The target is a CheW-like domain-containing protein from Anaeromyxobacter.

Target sequence: MAEPASGPAERAPGAAPAAARHVVFRAGGERFALPLEAVREVVVPQPPYARVPRAPAAVRGAMNLRGRVVAVVELAPLVGLPPDALGPGQGHLLVLDRDRRGLGVWVASVLGVEPLAPPREGAFEPGRLDRGVAEVRGAAVTVLDADVLEARAAALFRSA

Starting minibinder: MSKVEKLFEKVIEAVKNSGDEELKERVLALADILSEAYTPDEKLGLIFLQIIFYVQDKWEKLKEENQ

The predicted pose of the binder on its target:
């Protein structure tokens, strides 16, 4: 009796990597993806935002998500791009707080969920935010490391 | 030491003793990520924000259930 592989996507030695589902989105005029399991939920941001003291420019503030303080952090500056020119209630918030950190990254739009093969080379460098490039419907998509992204967003509240 | 630092500790202790595990989890999670760079006033303000958001959510749910 063979048990199928379960749980998070893992790379077996000698086997082709399986496609894993990713949330594909736009920020800073470019396309990105995060593994679907890294995104707890996608919500519409709900202004007005409470002010976070001494927050860097990338932090829009805090919002109430069903009784939890969730920081609203612009994704584009975290990846070195100009901020999106969106109104406070436009775009989407990708909530990343699997460890209850209350972190949401604000993006211009969510394009959908797509299966993506793991990107070449970038997947094996610890600490690297850009895991590589994949193709979705003929367009390049930069796959981001969710743990690194969450850590960079969290670090905005620890700098002083 | 400071009066505000003592108030912060009292609020955290009250949350721990409240019997509300969901509130406790949310408040302690926020407290864990607050850096020493924040002043005691700022830390306390953010903790109160978390409590207020929690109470607002519970109040709205009660209003909806009474419809």
């Amino acid at each position: 009796m063979a048990e199928p592989a379960s749980g998070p996507a893992e790379r077996a030695p000698g086997a082709a990597p399986a496609a894993a589902r990713h949330v594909v989105f736009r920020a800073g005029g470019e396309r990105f993806a995060l593994p679907l399991e890294a995104v707890r939920e996608v919500v519409v941001p709900q202004p007005p935002y409470a002010r976070v003291p001494r927050a860097p420019a990338a932090v829009r503030g805090a919002m109430n998500l069903r009784g939890r303080v969730v920081a609203v952090v612009e994704l584009a500056p975290l990846v070195g791009l100009p901020p999106d020119a969106l109104g406070p209630g436009q775009g989407h918030l990708l909530v990343l707080d699997r460890d209850r950190r209350g972190l949401g990254v604000w993006v211009a739009s969510v394009l959908g969920v797509e299966p993506l093969a793991p990107p070449r080379e970038g997947a094996f460098e610890p600490g690297r935010l850009d895991r590589g490039v994949a193709e979705v419907r003929g367009a390049a998509v930069t796959v981001l490391d969710a743990d690194v992204l969450e850590a960079r967003a969290a670090a905005l509240f620890r700098s002083a | 030491m400071s009066k505000v630092e003592k108030l912060f500790e009292k609020v955290i202790e009250a949350v721990k003793n409240s019997g509300d595990e969901e509130l406790k989890e949310r408040v302690l999670a926020l407290a864990d990520i607050l850096s020493e760079a924040y002043t005691p006033d700022e830390k306390l303000g953010l903790i109160f924000l978390q409590i207020i958001f929690y109470v607002q959510d519970k109040w709205e749910k009660l209003k909806e259930e009474n419809q």

All structures and outcomes here are computed, and none has been confirmed by experiment.

The first mutant is Q50M+D57T, in the binder's third helix. Q50 hydrogen-bonds to the backbone of target G67 and V69, while D57 rests against target R66 and G67. The result is a predicted loss, and the starting design remains the baseline. The model cannot place this mutant reliably. Methionine lacks glutamine's amide, so lost hydrogen bonds are a plausible cause.

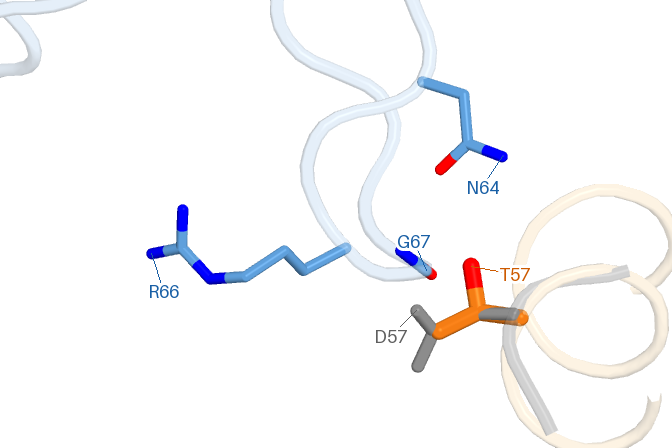
D57T beside target N64, R66 and G67, with the old side chain gray, the new one orange and target residues blue. In every panel, a dashed line is a polar contact in that particular model; the text counts only contacts that most of the models share.

I33L+D57Y changes binder I33, a second-helix residue that only grazes target R101 and R158, along with D57, the neighbor of target R66 and G67. A large predicted gain makes this the new baseline. L33 settles against target L103, A154 and F157, and Y57 keeps the aspartate's partners. Binder Y38 gains contact with target V52 and a hydrogen bond to the P53 backbone, though a few contacts elsewhere lapse. Leucine's shape probably suits the hydrophobic patch, but the tyrosine may share the credit.

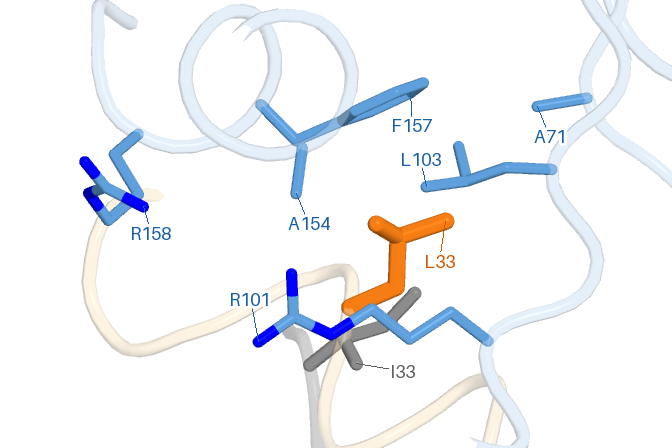
I33L with target R101, L103, A154, F157 and R158.

In A37P+Y54T, the binder's A37 has a backbone hydrogen bond to target R54, and its Y54 brushes target G67. By the model, the mutant is far less likely to bind, and it is set aside. No dependable pose emerges. Proline may distort the end of the second helix, and threonine removes an aromatic ring from the third.

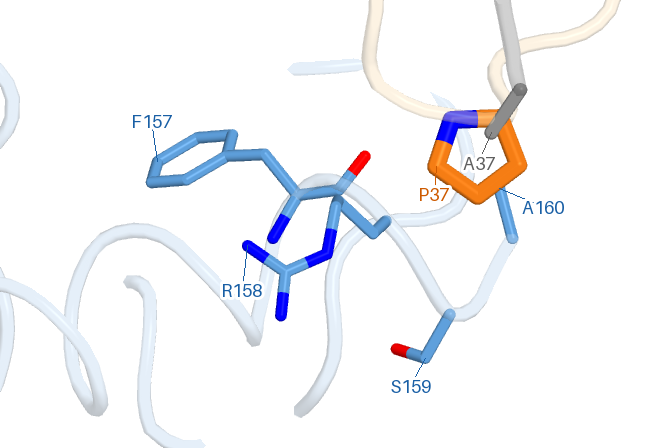
A37P, laid onto the baseline pose, near target F157, R158, S159 and A160.

Next comes K24E+F53W. Binder K24 has no lasting contact with the target, whereas F53 lies against target N64, G67 and V69. The pair brings a predicted gain and becomes the baseline. W53 keeps those partners and adds target A50 and M63, while E24 stays out of contact. The larger ring seems to cover this surface better, although the charge reversal could also contribute.

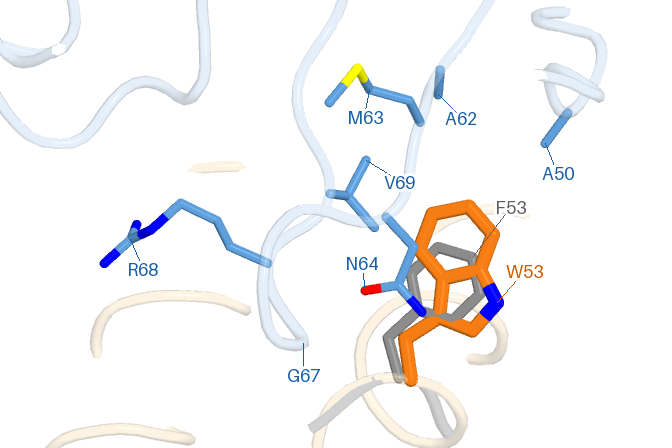
F53W among target A50, M63, N64, G67 and V69.

L33K+A37W alters two second-helix residues. L33 sits on target L103, A154 and F157, and A37 touches target R158 while its backbone bonds to R54. The predicted loss is large, so neither mutation is kept. K33 finds no stable partner, W37 takes over target A154 and F157, and binder Y38 loses target P53 and A160. A charge probably fits the hydrophobic patch poorly, and tryptophan may crowd the neighboring loop.

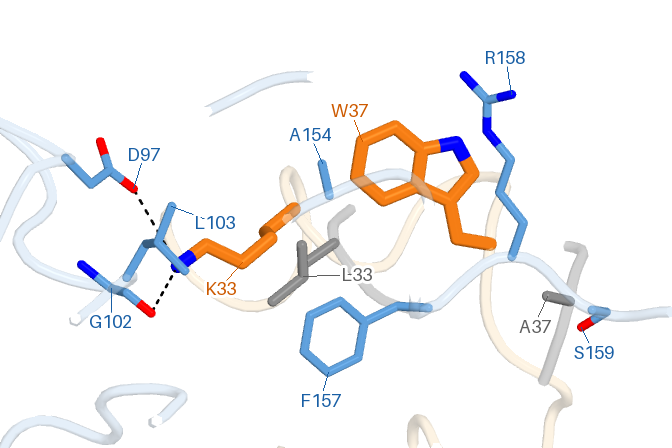
L33K+A37W near target L103, A154, F157 and R158.

R26K+L33S also lies in the second helix. R26 hydrogen-bonds to the backbone of target R66 and G67 and leans on R68 despite their like charges; L33 covers the hydrophobic patch. This mutant is much less likely to bind, by the model, and the baseline stands. Its placement is uncertain. Lysine keeps the charge but offers fewer hydrogen-bonding options, and serine is likely too small and polar for the patch.

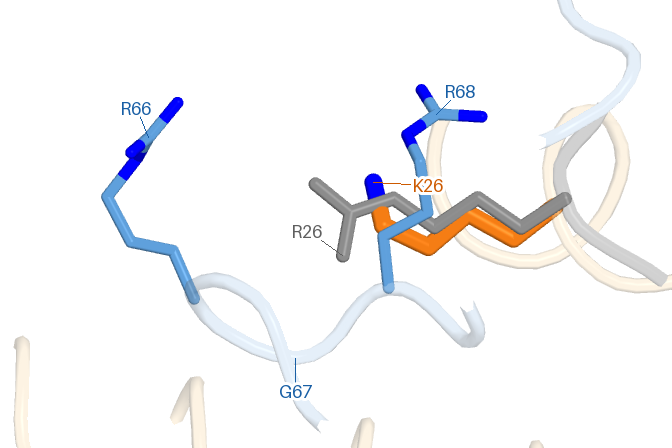
R26K, laid onto the baseline pose, with target R66, G67 and R68.

R26N+L33V revisits the same binder residues, the arginine bonded to target R66 and G67 and the leucine on target L103, A154 and F157. It is dropped after a large predicted loss. N26 touches target R68 and bonds to R100, giving up the backbone bonds, while V33 meets only target R101. Valine branches close to the backbone, like the original isoleucine, which suggests that the patch needs the right shape as well as hydrophobicity.

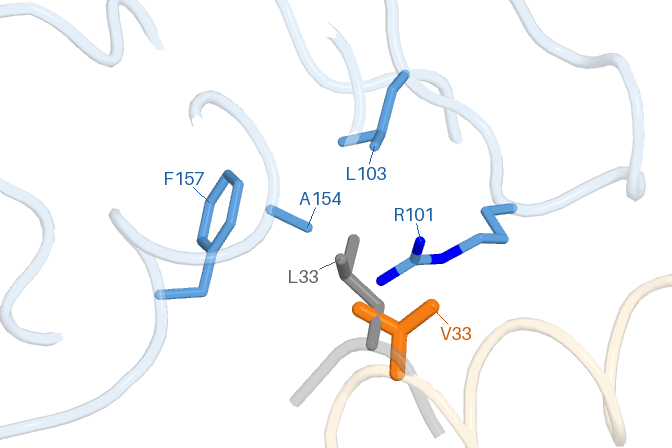
L33V with target R101, L103, A154 and F157.

L33Q+E42K replaces the leucine on that patch and binder E42, a third-helix residue that touches target P53 and forms a salt bridge with R54. Binding becomes far less likely in the model, and the baseline is unchanged. The complex has no reliable arrangement. Presumably glutamine is too polar for the patch, lysine repels target R54, or both.

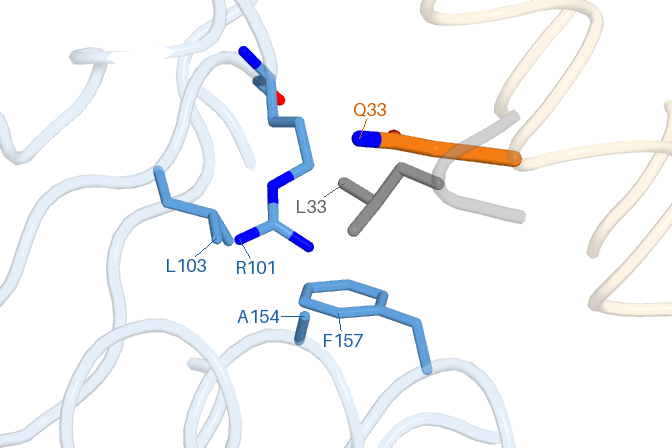
L33Q, laid onto the baseline pose, near target R101, L103, A154 and F157.

In D32E+L46W, binder D32 has a backbone hydrogen bond to target R158, and L46 skims target R51, V52 and P53. The outcome is a predicted loss, and the mutant is discarded. W46 presses against target V52, P53, A62 and V69, but E32 has no persistent contact and binder Y38 loses target A160. Added contact at one site may not repay disturbances at others.

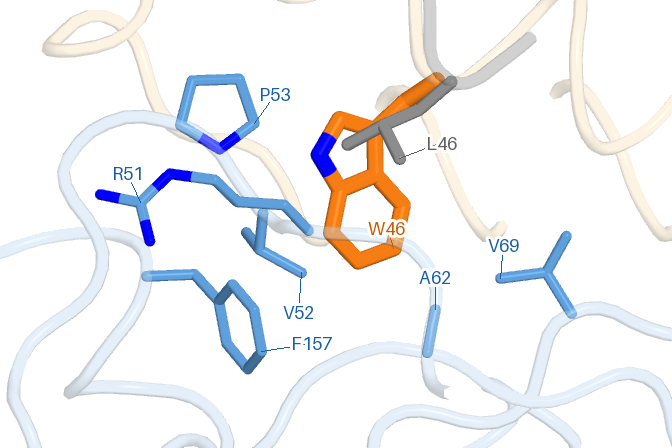
L46W with target V52, P53, A62 and V69.

S2T+A37G pairs binder S2, which makes no regular target contact, with A37, which touches target R158 and bonds through its backbone to R54. With a predicted gain, this mutant takes over as the baseline. T2 stays out of contact, G37 keeps the bond, and binder E36 now meets target R158. Removing the methyl group may let the helix end settle more comfortably, though glycine is not tested alone.

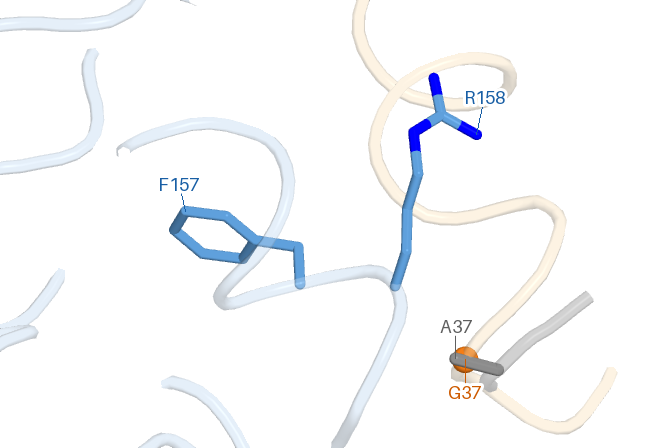
A37G near target F157 and R158.

I47T+K58R changes two third-helix residues, neither in sustained contact with the target. The model gives a large predicted loss, so the baseline stays. No trustworthy pose is found, and interface contacts offer no explanation. I47 may support the binder's own fold.

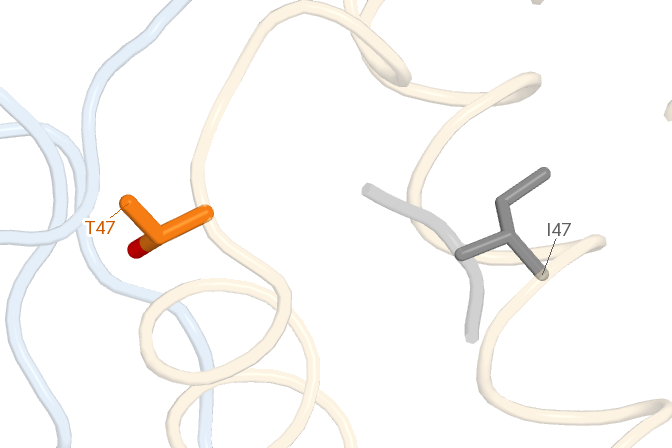
I47T, laid onto the baseline pose, with no target residue close enough to draw.

S35G+I47T again involves binder residues without steady target partners, one in the second helix and one in the third. By the model it is far less likely to bind, and it is not carried forward. Its position on the target is unresolved. The recurrence of I47T casts suspicion on that mutation, but glycine can also weaken a helix.

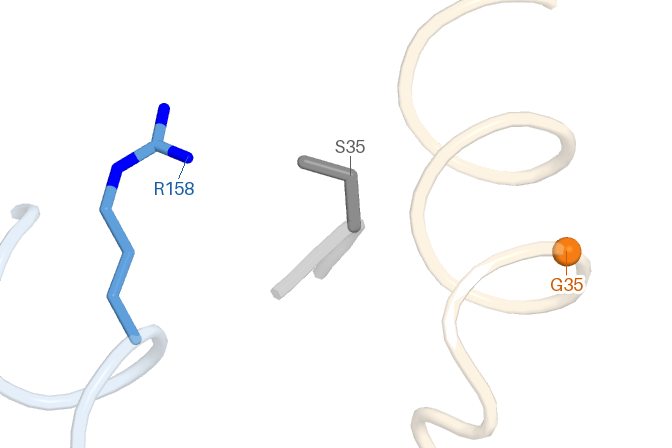
S35G, laid onto the baseline pose, near target R158.

W53Y+Y57E swaps two binder aromatics: W53 spans target A50, M63, N64, G67 and V69, and Y57 lies along target R66 and G67. A predicted loss leaves the baseline in place. Y53 no longer reaches target A50 or M63, while E57 retains the tyrosine's partners and binder L49 gains target V69. The smaller ring is a likely cause, and an acid at 57 may be a poor substitute for tyrosine, even beside an arginine.

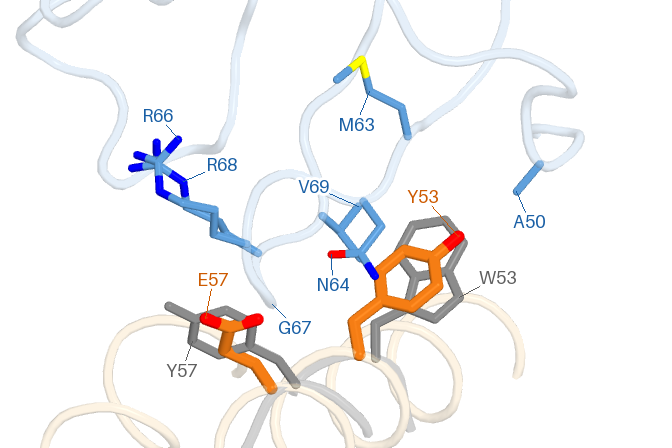
W53Y+Y57E with target A50, M63, N64, R66, G67 and V69.

Q50D+W53T takes that same broadly contacting tryptophan together with binder Q50, which bonds to the backbone of target G67 and V69 and touches R68. Here the predicted loss is large, and both mutations are dropped. The model settles on no convincing pose. Aspartate is shorter than glutamine and cannot donate its hydrogen bonds, and threonine probably leaves much of the tryptophan's site bare.

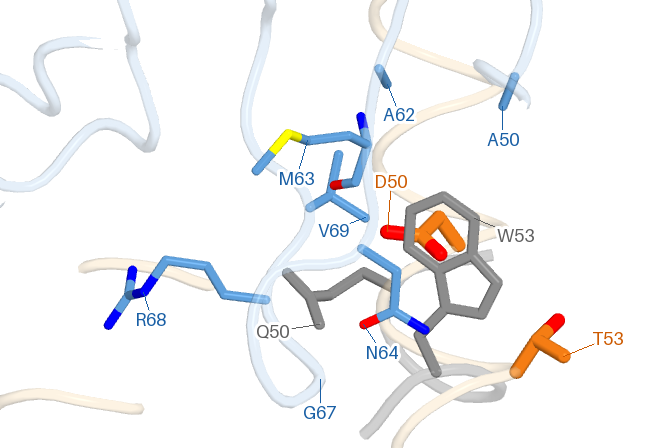
Q50D+W53T, laid onto the baseline pose, with target A50, M63, N64, G67, R68 and V69.

In E25K+L49A, binder E25 forms a salt bridge with target R100, and L49 lightly touches target A50 and V69. The mutant is much less likely to bind, by the model, and the baseline holds. K25 loses the bridge, and A49 only brushes target V69. Binder L46 gains target V52, but the bonds from binder R26 to target R66 and binder Y54 to target G67 disappear. Charge reversal beside target arginines is a plausible cause, with the shorter A49 perhaps contributing.

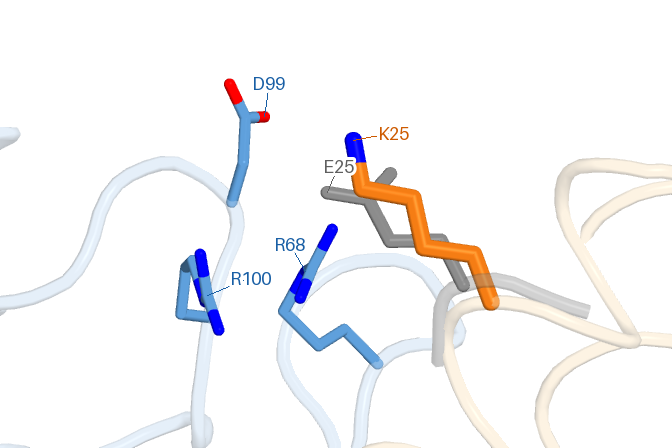
E25K near target R68, D99 and R100.

R26Y+S35W changes binder R26, bonded to the backbone of target R66 and G67, and S35, which has no consistent target contact. A large predicted loss keeps it from replacing the baseline. Y26 merely grazes target G67, and W35 finds no partner. The missing arginine hydrogen bonds probably matter, although the bulky tryptophan could also interfere.

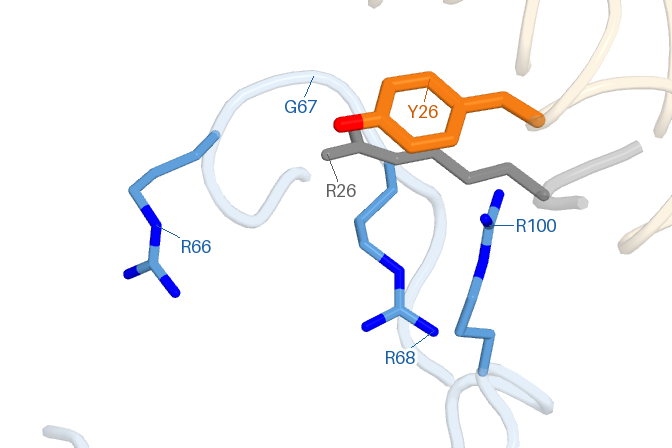
R26Y with target R66, G67, R68 and R100.

The best design overall carries S2T+K24E+I33L+A37G+F53W+D57Y. It has a confidently modelled interface and a large predicted gain over the start.

Final minibinder: MTKVEKLFEKVIEAVKNSGDEELEERVLALADLLSEGYTPDEKLGLIFLQIIWYVQYKWEKLKEENQ

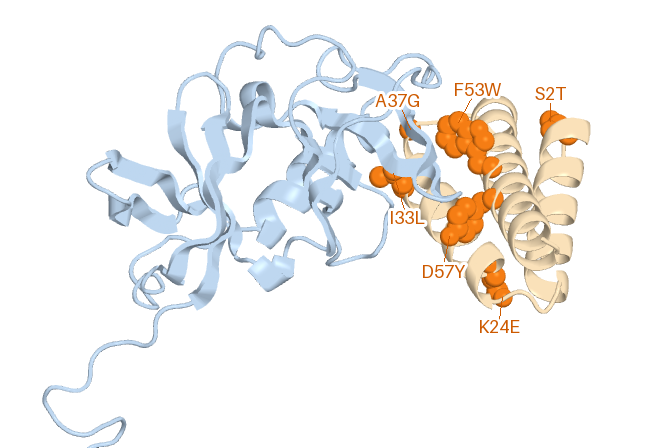
The final complex, with the target pale blue, the binder pale orange and side chains that differ from the start as orange spheres.

Because the mutations come in pairs, preferences at single positions are inferences. For hydrophobic contact, the predictions favor leucine at binder position 33, against target L103, A154 and F157, and tryptophan at 53, reaching target A50 and M63 as well as N64, G67 and V69. They also favor tyrosine at 57 and a small residue, preferably glycine, at 37, next to binder Y38 and its contacts with target V52, P53 and F157.

For polar contact, they favor keeping binder R26 and Q50 to bond with the target backbone at R66, G67 and V69, and binder E25 and E42 to pair with target R100 and R54. They argue against lysine at those acidic positions, polar or beta-branched residues at 33, proline or bulk at 37, smaller side chains at 53, and threonine at 47, even though that position makes no lasting contact with the target.